# Side-chain requirements of a minibinder for a Streptomyces peptidase inhibitor family I36 protein

The site on this Streptomyces peptidase inhibitor family I36 protein posed a mixed chemical problem. Aromatic and aliphatic side chains lay beside charged residues and exposed backbone groups, so a binder had to cover nonpolar surface while accommodating polar atoms otherwise solvated by water. All structures and binding outcomes described here were computed, and none came from an assay.

Target sequence: MRLAVKTAVAAAALASTAVLAAPGTASADPKDGILSNCAEGKICLFDGHNYTGDLLQLDPVNTPDIGWAWNDRAGSVWNRSGDEACIWTDAGYNGRFYSIPAGATQELLFLYDNAVSSISVNQCGG

Starting binder sequence: QKPNPPEGVFERALRDNIIQEAAQVKSEGEMRELYRELRDSLKEQKKLFGENVRQLLRSRGKPGLDFDDDDELEEFARDFIDEVLASQ

Predicted structure:
């Protein structure tokens, strides 16, 4: 028996690791903690919450059907356009709507999670 | 599999969504429907976002709420919506 290679000490980390807060969290982006390819001037739909997952970038124009790949899929929205984005739960600007002001982010919960089917621009509600 | 919202963000987003939906309500009947819609949504959200829903319940003094009791859950939904709208 020539070699006794000790396995690295498996520290059962029973201690909760405190996540050290970085001093001064300065964000270069307008929204802290958002990592995305959402381009300035676009309305961005994310299929994940907290602006994560797959991304659909839309020009800020009336879109009566966002398409089969994205229908009823969005979990959060970042409106990087200069216009109000109104999301609708049915195609053709039907169903329930939600106003997302220019520059705003919004988590979609309740009746709006996995429900967006159309988007109107600067034209929300009745 | 969607990632869960961060702690605290879930309740804020839910409140904001309720405010937008309530602004579209035109009658007392539609308001009662909103209560039932939130009740049913909470059942689904518990399946998908269990820790976030558990935190919401704890923060409102209801950690043991029975999601199989439709009356108890609807009462919670009504109280939560009424609180949200009163705090605007």
């Amino acid at each position: 028996m020539r070699l006794a290679v000790k396995t690295a000490v498996a520290a059962a980390a029973l201690a909760s690791t405190a996540v050290l807060a970085a001093p001064g969290t300065a964000s270069a982006d307008p929204k802290d903690g958002i990592l995305s390819n959402c381009a300035e001037g676009k309305i961005c739909l994310f299929d994940g919450h907290n602006y994560t997952g797959d991304l659909l970038q839309l020009d800020p124009v009336n879109t009566p059907d966002i398409g089969w790949a994205w229908n009823d899929r969005a979990g959060s929205v970042w409106n990087r356009s200069g216009d109000e984005a109104c999301i609708w739960t049915d195609a053709g600007y039907n169903g329930r709507f939600y106003s997302i002001p220019a520059g705003a982010t919004q988590e979609l919960l309740f009746l709006y999670d996995n429900a967006v089917s159309s988007i109107s621009v600067n034209q929300c509600g009745g | 599999q969607k990632p869960n919202p961060p702690e605290g963000v879930f309740e804020r987003a839910l409140r904001d969504n309720i405010i937008q939906e309530a602004a579209q309500v035109k009658s007392e009947g539609e308001m009662r429907e909103l209560y039932r819609e939130l009740r049913d949504s909470l059942k689904e959200q518990k399946k998908l976002f269990g820790e976030n829903v558990r935190q919401l319940l704890r923060s409102r003094g209801k950690p043991g709420l029975d999601f199989d009791d439709d009356d108890e859950l609807e009462e919670f939904a009504r109280d939560f919506i009424d609180e949200v709208l009163a705090s605007q």

The 88-residue minibinder laid helix 1 across target residues R96 to S99 and E107 to Y112, each stretch part strand and part loop. Helix 2 met target R96, F110 and L111, and binder loops reached the region around target H49. Each round introduced mutations into the best design so far, initially the starting binder, and was judged against it.

## Round 1: N17D

When N17D was introduced, predicted binding became looser. In helix 1, binder N17 had rested against target Y98, L109 and Y112 and hydrogen-bonded to the backbone of E107 and L109. The variant could not be placed reliably and was set aside. Aspartate has nearly the same shape but replaces a hydrogen-bond donor with negative charge, probably a poor match for backbone carbonyls.

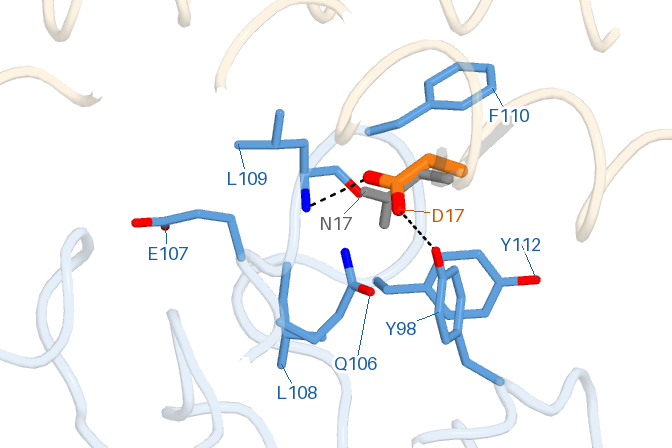
Close-up of N17D, with the old side chain in gray, the new one in orange, and target residues including Y98, E107, L109 and Y112 in blue. Here and below, any dashes link polar atoms that lie close in one sampled model; the text follows the consensus of the predictions, so the two can differ.

## Round 2: L14K

For L14K, the computed verdict on binding was unfavorable. Binder L14, in helix 1, had made a nonpolar contact with target L109, whereas the lysine variant had no dependable binding mode. The cost of removing water from a charge beside that leucine was a plausible cause, and L14 was retained.

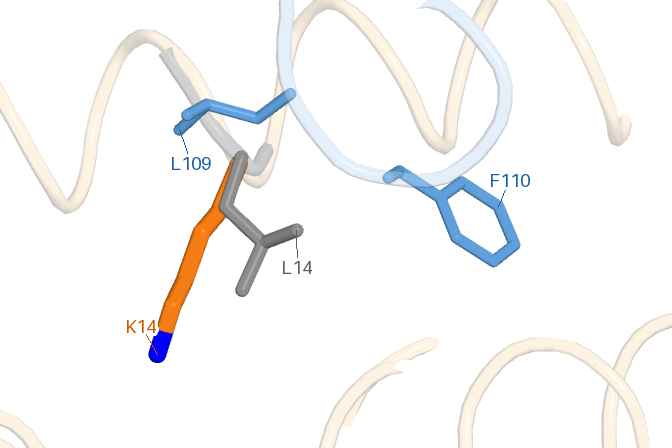
L14K overlaid on the earlier design's pose, with target L109 and F110.

## Round 3: I18V

Within helix 1, I18V had a neutral influence on predicted binding. Both isoleucine and valine touched target F110, suggesting that a branched nonpolar residue one carbon smaller still served this contact. The mutation was not carried forward.

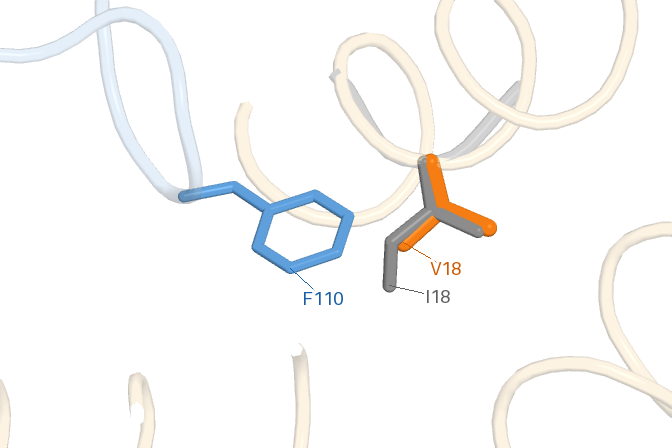
I18V beside target F110.

## Round 4: E37V

Introducing E37V left modelled binding steady. Binder E37, in helix 2, had formed a salt bridge with target R96 and lain against F110 and L111. Valine kept only the nonpolar contacts, while binder E21 gained packing against target Y112. The salt bridge therefore appeared either minor or readily compensated. The starting binder remained the best design so far.

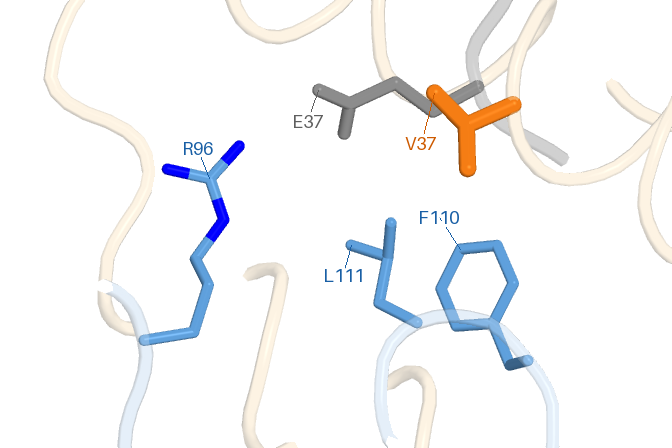
E37V with target R96, F110 and L111.

## Round 5: N17W

The prediction for N17W was unfavorable, and the mutation was dropped. No trustworthy complex emerged with tryptophan at this helix 1 position. Its indole ring was probably too large for the space among target Y98, L109 and Y112, and unlikely to reproduce the asparagine's hydrogen bonds to the target backbone.

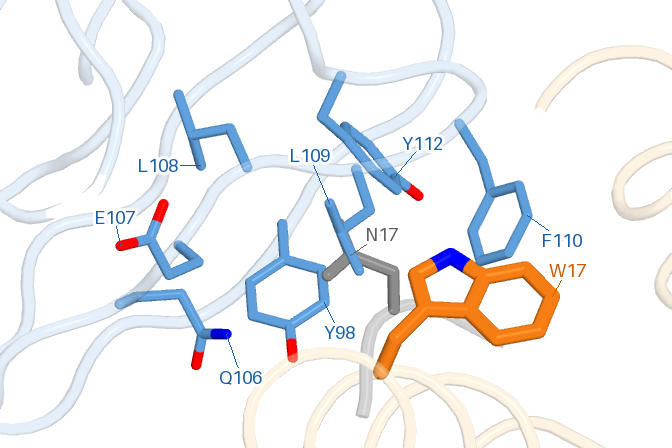
N17W amid target Y98, E107, L109, F110 and Y112.

## Round 6: K2G+E37W

Together, K2G+E37W disfavored binding in the model, and neither was kept. Binder K2, in the N-terminal loop, had contacted target D47 and H49 and hydrogen-bonded to N114 and the R73 backbone. Binder E37 had paired with target R96 beside F110 and L111. The double mutant's placement was uncertain. Glycine removed a long polar side chain and tryptophan added bulk to helix 2, so either or both could have been responsible.

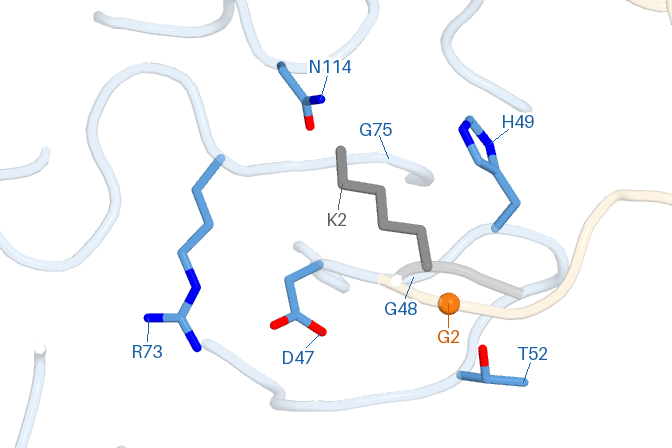
K2G near target D47, H49, R73 and N114.

## Round 7: D16P

With D16P in place, binding was predicted to loosen. The backbone of binder D16 had hydrogen-bonded to target Y98, but the proline variant gave no well-defined complex and was discarded. Proline lacks the amide hydrogen that a regular helix requires, so it may have distorted helix 1 immediately beside binder N17.

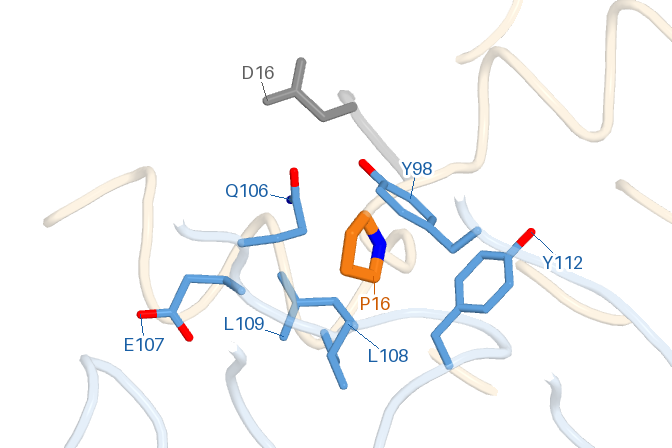
D16P superimposed on the earlier design's pose, with target Y98, Q106 and E107.

## Round 8: N17F+Q45F

For N17F+Q45F, the modelled binding verdict was unfavorable, and the pair was rejected. Binder N17 had bonded to the target backbone, whereas Q45, in helix 2, had only grazed target L109 and F110. The new contacts could not be assigned with confidence. Earlier results at position 17 made loss of the asparagine the likelier cause, although this round did not separate the mutations.

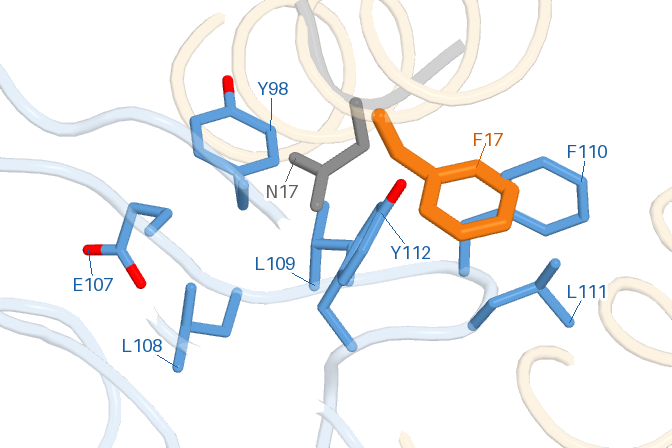
N17F laid onto the earlier design's pose, with target Y98, E107, L109 and Y112.

## Round 9: E37Q

On the binding face of helix 2, E37Q neither favored nor disfavored predicted binding, and it was not adopted. Like valine, glutamine lost the salt bridge to target R96 but stayed against F110 and L111, and binder E21 again gained packing with target Y112. This supported the inference that position 37 did not need a charge in this background.

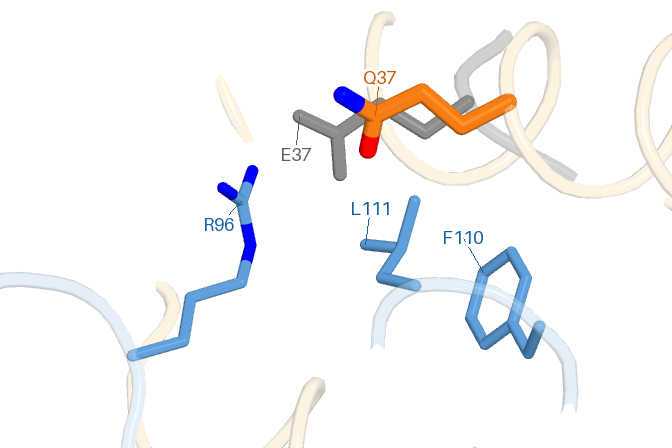
E37Q alongside target R96, F110 and L111.

## Round 10: Q24I

Introducing Q24I weakened computed binding. Binder Q24, in helix 1, had lain against target F97 and hydrogen-bonded both to its backbone and to target Y112. The isoleucine variant lacked a reliable orientation on the target. A purely hydrocarbon side chain cannot make such bonds, which probably accounted for the decline, and glutamine was retained.

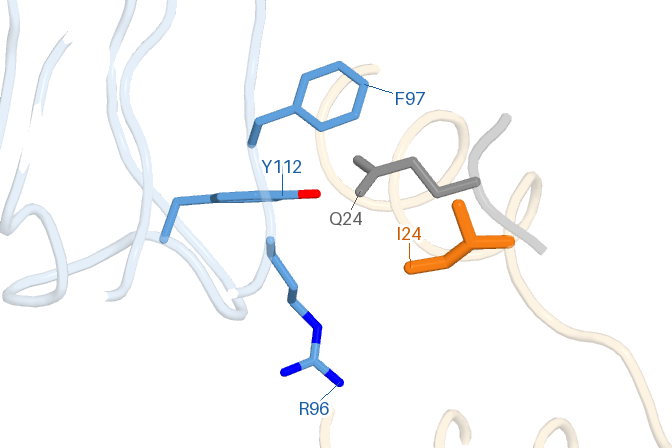
Q24I with target R96, F97 and Y112.

## Round 11: D16Q

The predicted verdict on D16Q was favorable, and this variant became the best design so far. The helix 1 position kept its backbone hydrogen bond to target Y98 and added a hydrogen bond to target Q106, plausibly because the longer, neutral amide could reach it. Binder E21 also gained packing against target Y112, although that had occurred in rounds 4 and 9 without a net benefit.

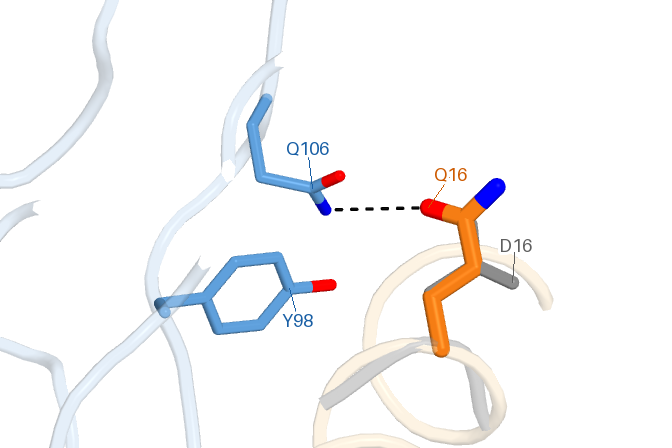
D16Q beside target Y98 and Q106.

## Round 12: V9L

Near the start of helix 1, V9L favored modelled binding and was carried forward with D16Q. Binder V9 had touched target E107 in the starting complex, but in the D16Q background neither valine nor leucine held a persistent target contact. The binder shifted, and its Q20 gained a hydrogen bond to the backbone of target F97. Contacts at position 9 itself did not explain the gain.

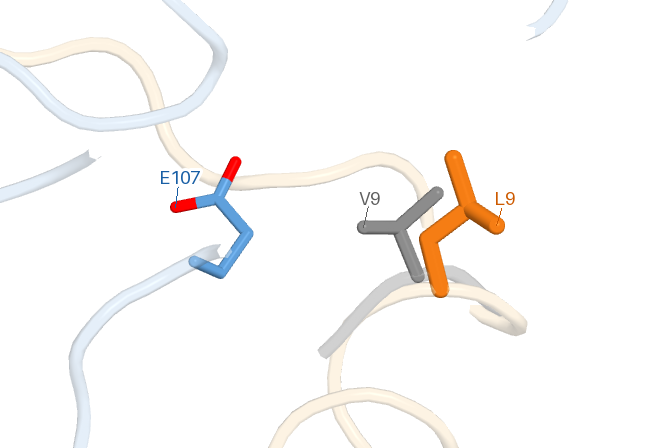
V9L shown with target E107.

## Round 13: E21A

When E21A was introduced, predicted binding became much tighter, and the mutation joined V9L+D16Q. Binder E21, in helix 1, had contacted target R96, F110, L111 and Y112, with a salt bridge to R96 and a hydrogen bond to Y112. Alanine gave up R96 and the side-chain hydrogen bond but remained against F110, L111 and Y112.

Nearby, binder N17 gained contact with target F110. Binder Q20 met target Y112 and moved its hydrogen bond from the F97 backbone to that of S99, while binder E37 lost contact with target L111. A small methyl group probably let the helix settle against this nonpolar patch, where burying a carboxylate may have cost more than its polar bonds repaid.

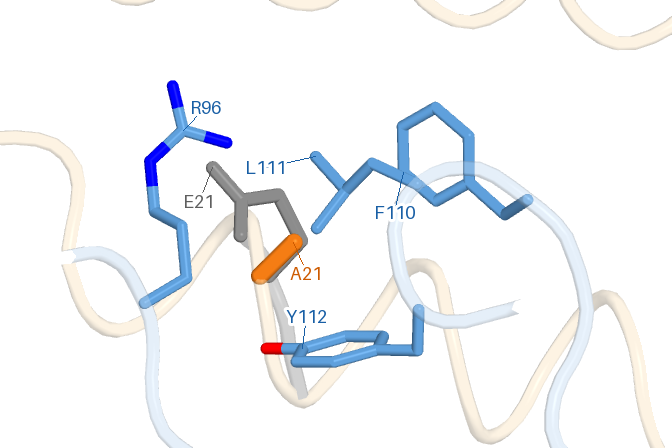
E21A among target R96, F110, L111 and Y112.

## Round 14: N17R

For N17R, the computed verdict was strongly unfavorable. Binder N17 had by then been surrounded by target Y98, L109, F110 and Y112 while still bonding to the E107 and L109 backbone. Arginine yielded no credible binding geometry, presumably because a long, charged side chain could not fit there. Asparagine was kept.

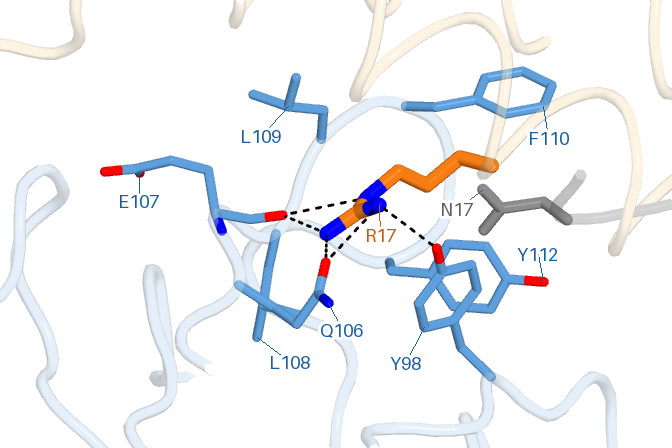
N17R with target Y98, E107, L109, F110 and Y112.

## Round 15: P5M+L9V

In the binder's N-terminal region, P5M+L9V favored predicted binding, and both mutations were carried forward. Binder loop residue P5 had touched only target H49, whereas methionine also reached E107 and L109. Position 9 reverted to valine, still without a lasting contact. Binder K2 lost its packing and hydrogen bond with target D47, and binder P3 lost contact with target T52. The flexible, nonpolar methionine offered a plausible explanation, but its effect was not isolated from the reversion.

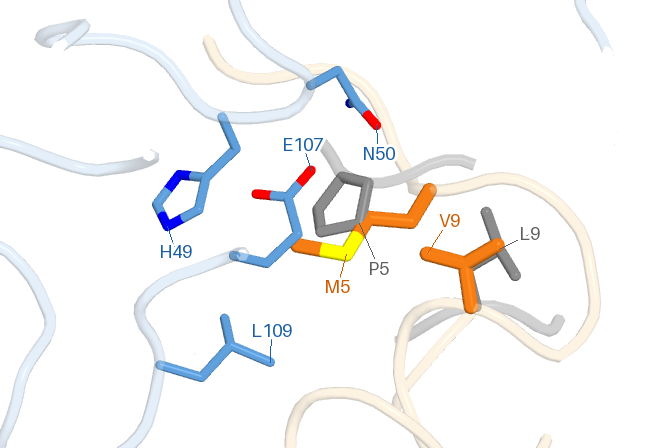
P5M+L9V near target H49, N50, E107 and L109.

## Round 16: S41I

Adding S41I loosened modelled binding, so serine was retained. Both residues contacted target F110 from helix 2. With isoleucine, binder N17 traded target F110 for L108, and target L111 lost contact with binder A21 while gaining binder E37. The bulkier, branched side chain may have disturbed the fit between this target loop and helix 1.

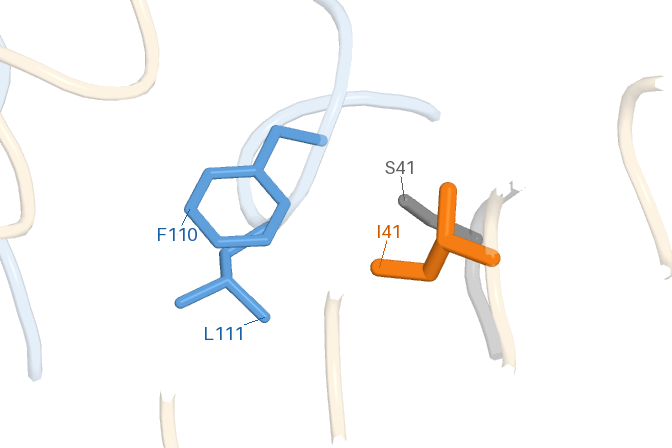
S41I beside target F110 and L111.

## Round 17: P6Q+Q45F

The predicted verdict on P6Q+Q45F was neutral, and the pair was not adopted. Binder loop residue P6 had brushed target N50, and glutamine found no stable partner. In helix 2, F45 rested against target L109, which Q45 had only skimmed. However, binder M5 and L14 lost contact with that leucine, and binder A21 lost target F110. Packing thus seemed to be redistributed, although opposing effects of the two mutations could not be excluded.

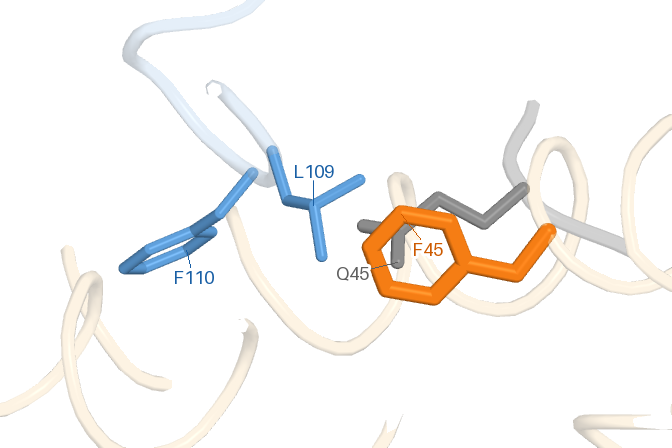
Q45F with target L109 and F110.

## The resulting design: P5M+D16Q+E21A

The best design overall came from round 15 and differed from the start by P5M+D16Q+E21A. It was predicted to bind far better than the starting binder, and its interface was modelled with confidence.

Final binder sequence: QKPNMPEGVFERALRQNIIQAAAQVKSEGEMRELYRELRDSLKEQKKLFGENVRQLLRSRGKPGLDFDDDDELEEFARDFIDEVLASQ

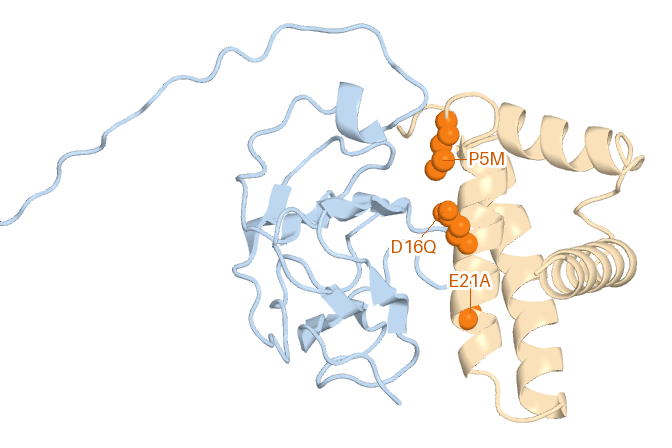
The whole final complex, with the target in pale blue, the binder in pale orange and the side chains of P5M+D16Q+E21A as orange spheres.

## What the predictions favored against this target

The predictions favored a binder helix presenting neutral amides to the target's polar groups. Binder N17 bonded to the backbone of target E107 and L109, binder Q24 to target Y112 and the F97 backbone, and binder Q16 to target Q106. Binder Q20, which was never varied, bonded to the backbone of target S99.

Around these bonds, the models favored nonpolar side chains of suitable size. Alanine at binder position 21, facing target F110, L111 and Y112, gave the largest predicted gain. Target L109 was covered by binder F10, L14 and M5, the last tested only alongside L9V. Target F110 also met binder I18, L34, L38 and S41. Valine was tolerated at position 18, as were valine and glutamine at position 37, while binder F10, L34 and L38 went untested.

The predictions argued against replacing binder N17 with charged or bulky residues, and against lysine at position 14, proline at 16, glutamate at 21, and isoleucine at 24 or 41. Overall, they favored preserving hydrogen bonds to the target backbone and fitting closely around its nonpolar loop over keeping salt bridges to target R96.